Researcher: What are the two starting sequences?

Modeller: The target is an RsmD family RNA methyltransferase from Bdellovibrionota, possibly one domain of it.
Target sequence: MSIKILGGIARGYPLATPKADSTRPTSVLIKRKLFDWRQHMDEYIFVDLCAGSGAMGYEALSRGSQKVFVNDSMRGAFLTLKDNKANLEKAFKFEPDMITVTNLDAKNWVQKELQYQLPETENVILFFDPPYENHALYFDVLKILKEMNFQGEVWVESDRLKGPKIDLVTGAFQSVIKKVEQGDHFVVVGKLV
Starting binder, a 63-residue minibinder: MVDLSLLSPEELEALRRVRERYPPGQRTAGWKPRIRAVREFRRRYGVPPSQDFQRAVRQTLRQ

Folding the sequences together gives this model.
Amino acid sequence: MSIKILGGIARGYPLATPKADSTRPTSVLIKRKLFDWRQHMDEYIFVDLCAGSGAMGYEALSRGSQKVFVNDSMRGAFLTLKDNKANLEKAFKFEPDMITVTNLDAKNWVQKELQYQLPETENVILFFDPPYENHALYFDVLKILKEMNFQGEVWVESDRLKGPKIDLVTGAFQSVIKKVEQGDHFVVVGKLV
Amino acid sequence: MVDLSLLSPEELEALRRVRERYPPGQRTAGWKPRIRAVREFRRRYGVPPSQDFQRAVRQTLRQ
């Protein structure tokens, strides 16, 4: 089964998905709602921190982002991200420096890679959808971003069943810009500082 | 090749500024100049530039 890019210049293109059962895809309906709301990515750098197939990061790329970072701690997902990068570049002539693929845990990425790659963060959108059950990872990453004075938007995905509840996720934000919900899933969009 | 006739007058002016900032022989292929051009366009004109403008900027920076 493939996940398709929903809009932009790569609309309709099928992304390969990792075979590993531990990788969870972002809901297609949640992705549609977010990118229907934020349609033009040309001024933003997009970070897909637990990317899986890269469905969110590659969507942002298709919608005009000049730079996306797609990261996943799982090797199978990392290899899938590289395959999708190569195929997208061949099909749509994206420049090689527009997509950076890494295989780091989320905490390590924000502690080290973020500062190295992105010394100024005001035009960065960071999407974060770790495993629902790992509540500590959710709040550790958010705390690190706050301590680093991350100025960009943070998009946090969770669910009502196993993940941190919407009130706790919302409470991590200094200001909330938008909440998107579909079934048991939600995304809180806002600024942490 | 980007067809420059597809660019608005504002986009042509912005592209000229990119060419002046990054002349031939002083190439930079990094993504930071590309996003700089987009942000400067939005700041000056209040609207997003077209995909054709963005392609033209990329081609200019590769020269």
């Amino acid at each position: 089964m493939s996940i398709k890019i929903l809009g932009g210049i790569a609309r309709g293109y099928p992304l390969a998905t990792p075979k590993a059962d531990s990788t969870r895809p972002t809901s297609v309906l949640i992705k549609r709602k977010l990118f229907d709301w934020r349609q033009h990515m040309d001024e933003y750098i997009f970070v897909d921190l637990c990317a899986g197939s890269g469905a969110m990061g590659y969507e942002a790329l298709s919608r005009g982002s000049q730079k996306v970072f797609v990261n996943d701690s799982m090797r199978g997902a990392f290899l899938t991200l590289k395959d999708n990068k190569a195929n997208l570049e061949k099909a749509f002539k994206f420049e090689p420096d527009m997509i950076t693929v890494t295989n780091l845990d989320a905490k390590n990425w924000v502690q080290k890679e973020l500062q190295y790659q992105l010394p100024e963060t005001e035009n960065v959108i960071l999407f974060f959808d770790p495993p629902y059950e790992n509540h500590a990872l959710y709040f550790d990453v958010l705390k690190i971003l706050k301590e680093m004075n991350f100025q960009g938007e943070v998009w946090v995905e969770s669910d009502r069943l196993k993940g941190p509840k919407i009130d706790l996720v919302t409470g991590a934000f200094q200001s909330v810009i938008k909440k998107v919900e579909q079934g048991d899933h939600f995304v809180v969009v806002g600024k942490l500082v | 090749m980007v067809d420059l006739s597809l660019l608005s007058p504002e986009e042509l002016e912005a592209l000229r500024r990119v060419r002046e900032r990054y002349p031939p022989g002083q190439r930079t292929a990094g993504w930071k100049p590309r996003i700089r051009a987009v942000r400067e366009f939005r700041r000056r004109y209040g609207v997003p530039p077209s995909q054709d403008f963005q392609r033209a900027v990329r081609q200019t920076l590769r020269q």

Researcher: Where does the binder sit, and what holds it there?

Modeller: Everything here is computed, not measured: a structure prediction model supplies both the poses and the effects reported. The site mixes greasy target residues, such as Ile45 and Phe69, with acidic ones, such as Asp42, Glu43, Glu95 and Asp97. The binder's second helix supplies most of the contacts. Its Trp31 lies against the target's Ile45, Lys67 and Asp97, and its Ile35 covers Ile45 and Gln66. Binder arginines 34, 39 and 42 pair with target acids. On the third helix, Gln54 hydrogen-bonds to the target's Gln66 and Arg62 pairs with Glu95.

Researcher: Assume p.Lys32Arg, on the second helix, is introduced. Is binding to the target predicted to drop?

Modeller: No, it's predicted to stay level, so the starting design remains the best design so far. Lys32 only grazes the target's Gln117 and Pro119. Arg32 hydrogen-bonds to the backbone of Gln117, and the binder's Trp31 also reaches Leu118. The positive charge is kept, which may be why little changes.

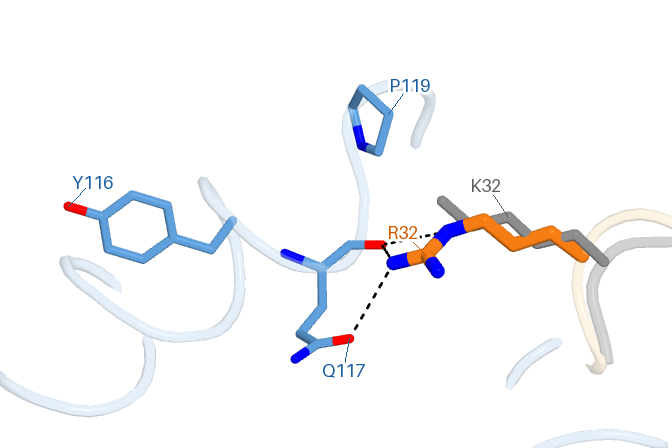
Binder substitution p.Lys32Arg near the target's Tyr116, Gln117 and Pro119, with the old side chain in gray, the new one in orange and the target's residues in blue. Here and below, any dashes link polar atoms that lie close in one sampled model; some don't hold up in repeat predictions, and the text doesn't count them.

Researcher: Should the mutant with p.Arg34Asn and p.Arg39Tyr, both on the second helix, bind the target worse than the best design so far?

Modeller: Yes, worse is the prediction, and neither substitution is kept. Arg34 pairs with the target's Asp97 and hydrogen-bonds to Gln66; Arg39 pairs with Glu122 and lies on Glu43 and Asn123. Neither replacement settles into a reliable position. Both remove a positive charge facing acids, a likely cause, though the two effects can't be separated.

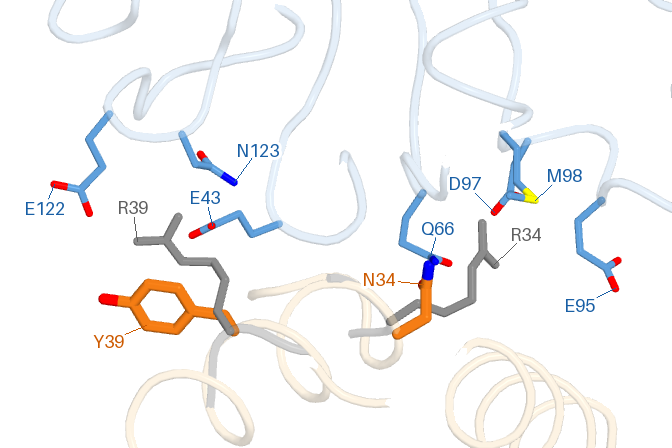
Binder substitutions p.Arg34Asn and p.Arg39Tyr, laid onto the earlier design's pose, near the target's Gln66, Asp97, Glu43 and Glu122.

Researcher: Does predicted binding rise after p.Ile35Phe on the second helix together with p.Gln54Arg on the third?

Modeller: No, it stays flat, and the starting design is still the one to beat. Phe35 spreads over the target's Glu43, Tyr44, Ile45, Gln66 and Asn123, while Arg54 trades the hydrogen bond to Gln66 for a salt bridge with Asp42. Against that, the binder's Trp31 leaves Asp97 and Arg34 loses its hydrogen bond to Gln66. Gains and losses may roughly cancel.

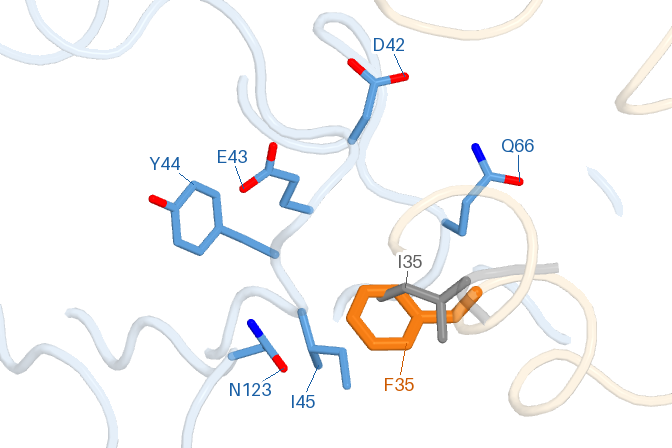
Binder substitution p.Ile35Phe beside the target's Glu43, Tyr44, Ile45, Gln66 and Asn123.

Researcher: The same two positions again: is the p.Ile35Val, p.Gln54Lys mutant predicted to strengthen or weaken binding to the target?

Modeller: Predicted to strengthen it, by a large margin; both substitutions are carried forward. Val35 keeps the contacts with the target's Ile45 and Gln66. Lys54 forms a salt bridge with Asp42 and also lies on Gln66. Binder residues Trp31, Val38 and Pro48 gain contacts with Phe69, Gln66 and Asp42 respectively, although Arg34 loses its hydrogen bond to Gln66 and Arg42 its salt bridge with Asp42. Opposite charges at Lys54 and Asp42 probably help, but Arg54 made that pairing too without a gain, so charge isn't the whole story.

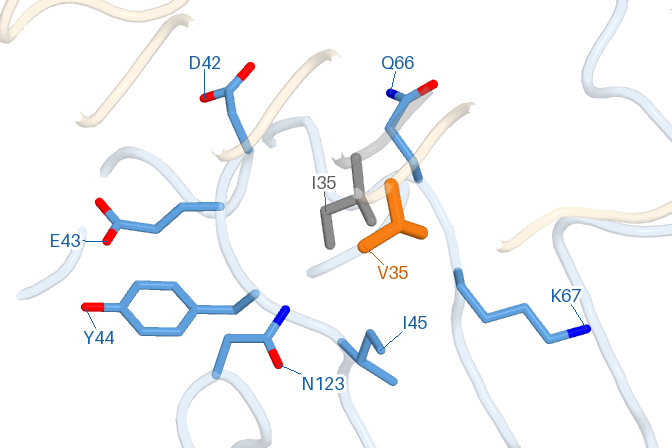
Binder substitution p.Ile35Val beside the target's Ile45, Gln66 and neighbouring residues.

Researcher: Assume p.Val38Leu, on the second helix, and p.Lys54Gln are introduced. Is binding predicted to drop?

Modeller: Yes, predicted to drop, so Val38 and Lys54 stay. Leu38 touches the same target residues as Val38, Asp42 and Gln66. Gln54 regains a hydrogen bond to Gln66 but gives up the salt bridge with Asp42, which a neutral side chain can't form. That loss is a plausible cause, though Leu38 may contribute.

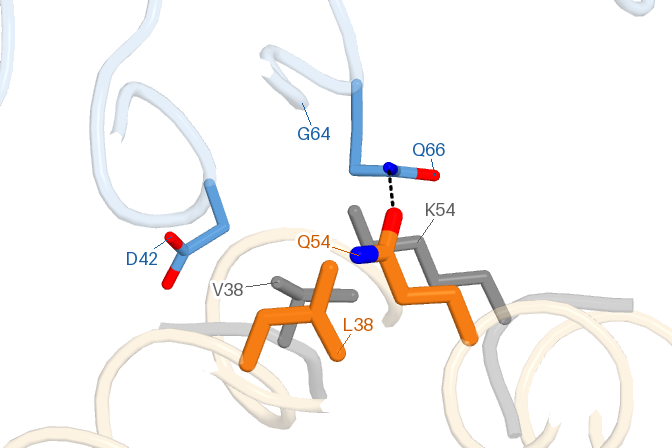
Binder substitutions p.Val38Leu and p.Lys54Gln near the target's Asp42, Gly64 and Gln66.

Researcher: We need to decide which designs to keep. Should the p.Val35Asn mutant bind the target worse than the best design so far?

Modeller: Yes, far worse by prediction, and Val35 remains. Val35 rests on the target's Ile45 and Gln66; Asn35 has no dependable placement. This is a lone substitution, so the fall belongs to it. A polar amide is probably a poor match for greasy Ile45.

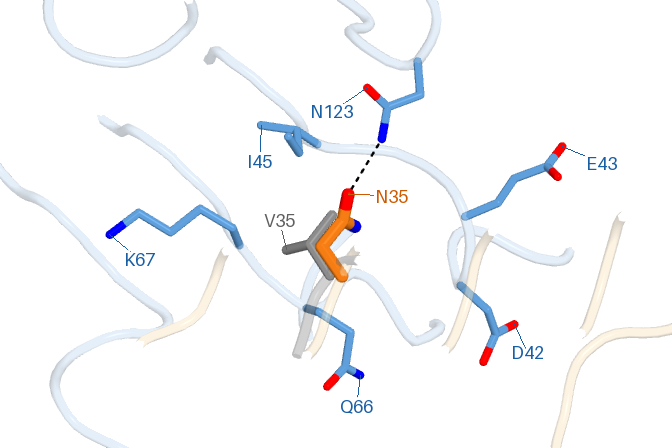
Binder substitution p.Val35Asn near the target's Ile45, Gln66 and surrounding residues.

Researcher: Does predicted binding rise after p.Lys32Tyr and p.Arg34Tyr?

Modeller: No, it falls a long way, and both originals are retained. In the best design so far, Lys32 hydrogen-bonds to the backbone of the target's Gln117 and Arg34 pairs with Asp97. Neither tyrosine is placed with confidence. Tyrosine carries no positive charge to offer Asp97, a likely part of the problem, but the pair can't be split.

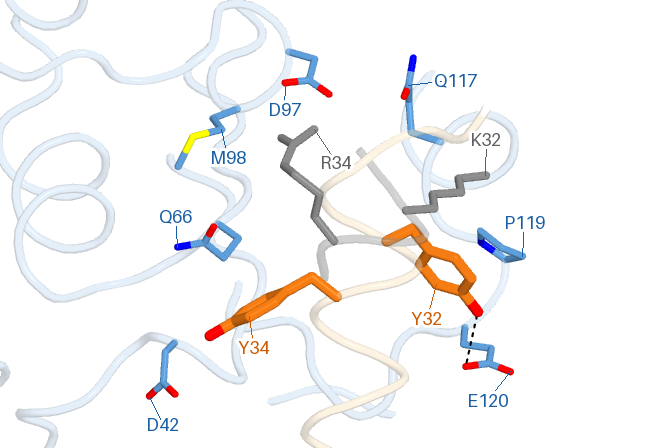
Binder substitutions p.Lys32Tyr and p.Arg34Tyr near the target's Asp97, Gln117 and Pro119.

Researcher: Is the mutant with p.Lys32Leu and p.Arg62His, the latter on the third helix, predicted to strengthen or weaken binding?

Modeller: Predicted to weaken it, so neither is adopted. Leu32 rests on the target's Pro119 but loses the hydrogen bond to Gln117's backbone. His62 finds no steady partner, where Arg62 had paired with Glu95. A new salt bridge from the binder's Arg36 to Glu120 doesn't make up for this. The lost polar and charged contacts probably matter, in unknown proportion.

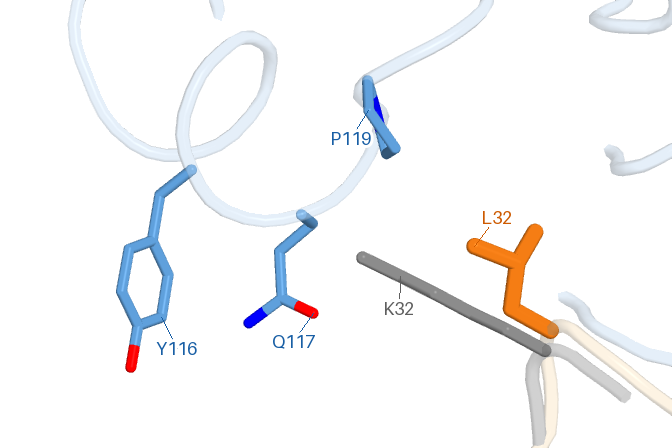
Binder substitution p.Lys32Leu near the target's Tyr116, Gln117 and Pro119.

Researcher: Assume p.Arg34Ile and p.Val35Arg are introduced. Is binding to the target predicted to drop?

Modeller: Yes, predicted to drop sharply; Arg34 and Val35 stay. The old pair splits the work: Arg34 meets the target's acidic Asp97, and Val35 covers Ile45 and Gln66. The new side chains have no trustworthy pose. The swap puts a greasy residue where charge was useful and a charged one where grease was, which likely hurts at one position or both.

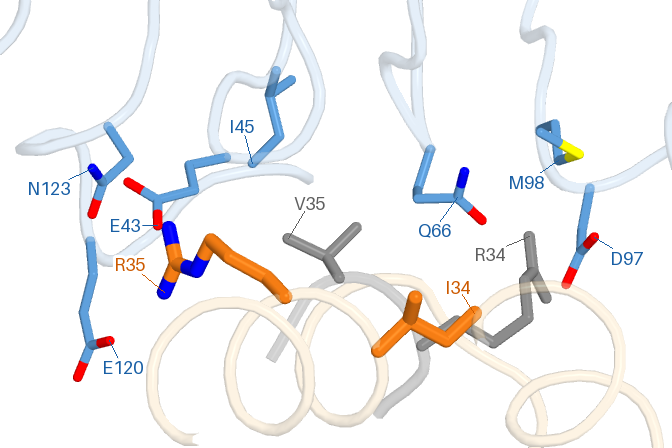
Binder substitutions p.Arg34Ile and p.Val35Arg near the target's Ile45, Gln66 and Asp97.

Researcher: Should the mutant with p.Arg39Asn and p.Pro49Lys, the second in the loop between helices, bind worse than the best design so far?

Modeller: Yes, much worse is expected, and neither goes forward. Arg39 lies on the target's Glu43 and Asn123 and pairs with Glu122, whereas Pro49 makes only slight contact with Asp42. Neither new residue is confidently positioned. Asn39 is shorter and uncharged, so losing the Glu122 pairing is a reasonable suspect, but Lys49 isn't cleared.

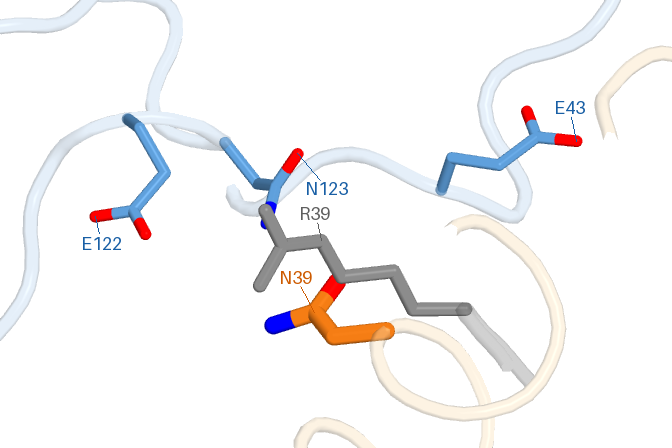
Binder substitution p.Arg39Asn near the target's Glu43, Glu122 and Asn123.

Researcher: Does predicted binding rise after p.Arg58Gln on the third helix?

Modeller: Yes, it rises, and Gln58 is carried forward. Both the old and new side chains lie against the target's Glu95. Elsewhere, the binder's Arg34 gains a hydrogen bond to the backbone of Gln66. The substitution acts alone, so the gain is its own, but these contacts only partly explain it.

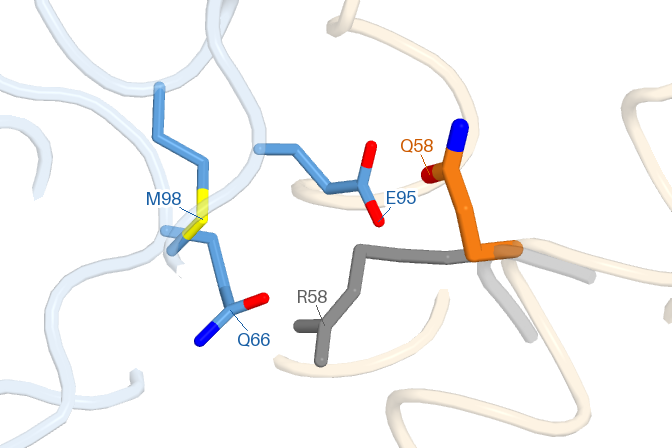
Binder substitution p.Arg58Gln near the target's Gln66, Glu95 and Met98.

Researcher: Is the p.Val38Ile, p.Lys54Arg mutant predicted to strengthen or weaken binding to the target?

Modeller: Predicted to weaken it severely, so Val38 and Lys54 hold their places. Ile38 keeps Val38's contacts with the target's Asp42 and Gln66. Arg54 still touches Asp42 but loses the salt bridge and the contact with Gln66, and the binder's Pro48 comes away from His40 and Asp42. Since arginine keeps the positive charge, size may be the trouble, at either position.

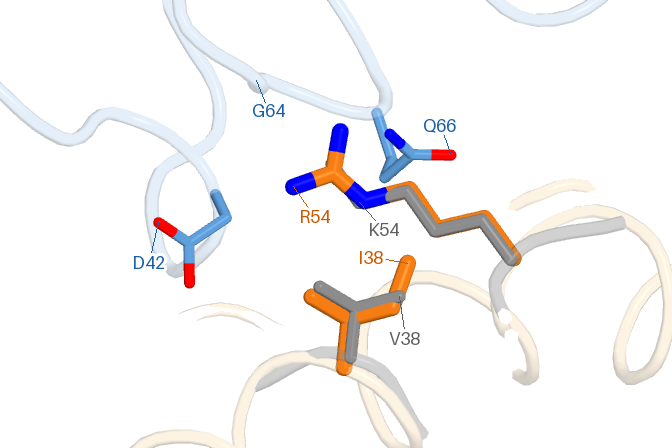
Binder substitutions p.Val38Ile and p.Lys54Arg near the target's Asp42, Gly64 and Gln66.

Researcher: Assume p.Arg42Glu, near the end of the second helix, and p.Pro49Leu are introduced. Is binding predicted to drop?

Modeller: Yes, a large drop is predicted, and both are left out. Arg42 pairs with the target's Glu43 and lies against it; Pro49 only brushes Asp42. Neither replacement has a reliable pose. Glu42 brings negative charge towards two target acids, so repulsion is a likely factor, with Leu49's share unknown.

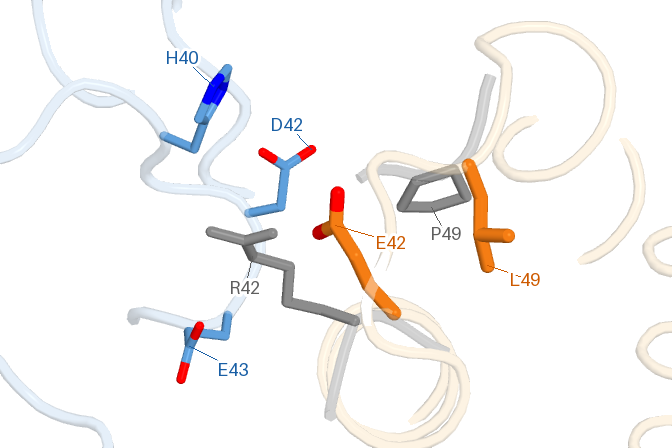
Binder substitutions p.Arg42Glu and p.Pro49Leu, laid onto the earlier design's pose, near the target's His40, Asp42 and Glu43.

Researcher: Should the mutant with p.Lys32Arg and p.Arg42Ile bind the target worse than the best design so far?

Modeller: No, it should bind better, by prediction, and both substitutions are carried forward. Arg32 keeps the hydrogen bond to the backbone of the target's Gln117. Ile42 gives up the salt bridge with Glu43 but lies on both Asp42 and Glu43. Why that trade pays isn't clear from the contacts, and the two substitutions aren't separated here.

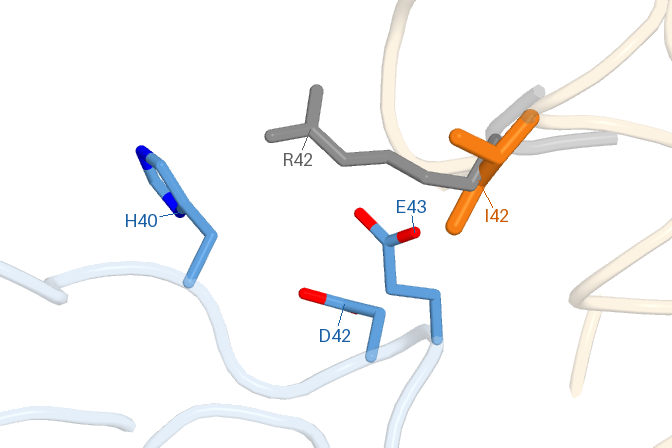
Binder substitution p.Arg42Ile near the target's His40, Asp42 and Glu43.

Researcher: Does predicted binding rise after p.Trp31Gln, at the start of the second helix?

Modeller: No, it falls drastically, so Trp31 stays. Trp31 covers the target's Ile45, Lys67 and Asp97, and its backbone hydrogen-bonds to Asp97. Gln31 has no confident position. It is smaller and not aromatic, so it probably can't replace that broad surface; as a lone substitution, it accounts for the fall.

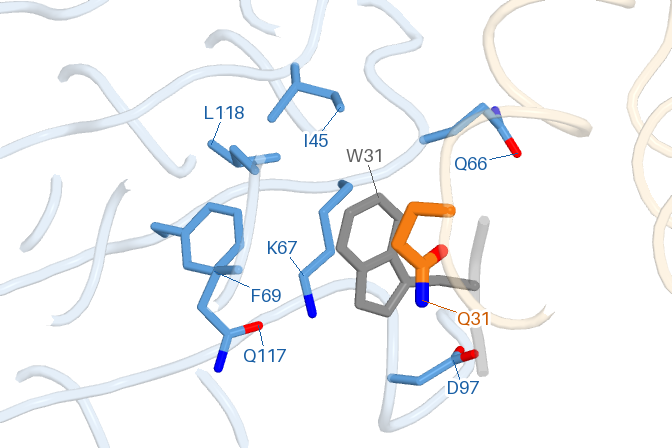
Binder substitution p.Trp31Gln near the target's Ile45, Lys67, Phe69 and Asp97.

Researcher: Which design is the overall best, then?

Modeller: It is the one carrying p.Lys32Arg, p.Ile35Val, p.Arg42Ile, p.Gln54Lys and p.Arg58Gln, predicted to bind far better than the start, with a confident modelled interface.
Final binder sequence: MVDLSLLSPEELEALRRVRERYPPGQRTAGWRPRVRAVREFIRRYGVPPSQDFKRAVQQTLRQ

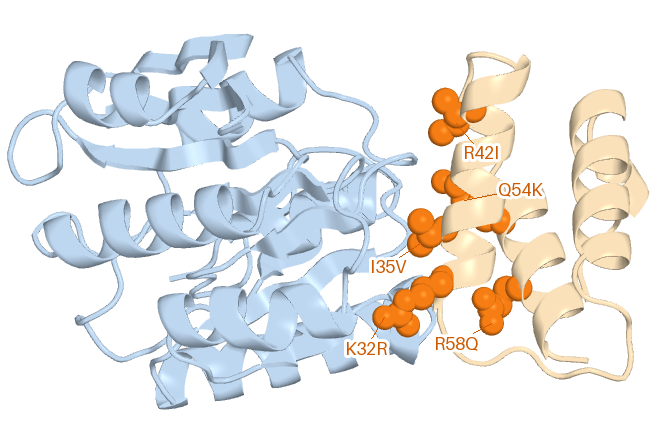
The whole final complex, with the target in pale blue, the binder in pale orange and the side chains that differ from the start as orange spheres.

Researcher: What does this target want from a binder?

Modeller: The predictions favor a broad aromatic at binder position 31 and a compact greasy residue at 35, both over the target's Ile45. Valine is the best found at 35; asparagine fails there alone, and arginine fails in company. They also favor keeping arginine at 34, facing Asp97 and Gln66, and at 39, by Glu43 and Asn123: every replacement tried loses, though always alongside another substitution. Arg62, opposite Glu95, has similar but thinner support.

Position 54 seems to suit lysine, near Asp42 and Gln66, with valine kept at 38; changes to the two together lose. Position 32 does well with a positive side chain that reaches Gln117's backbone. More charge isn't always better, however: glutamine beats arginine at 58, and isoleucine at 42 arrives with a gain. What to avoid is negative charge near Asp42 and Glu43, polar residues over Ile45, and, more tentatively, changes to Pro49, which appear only in losing pairs.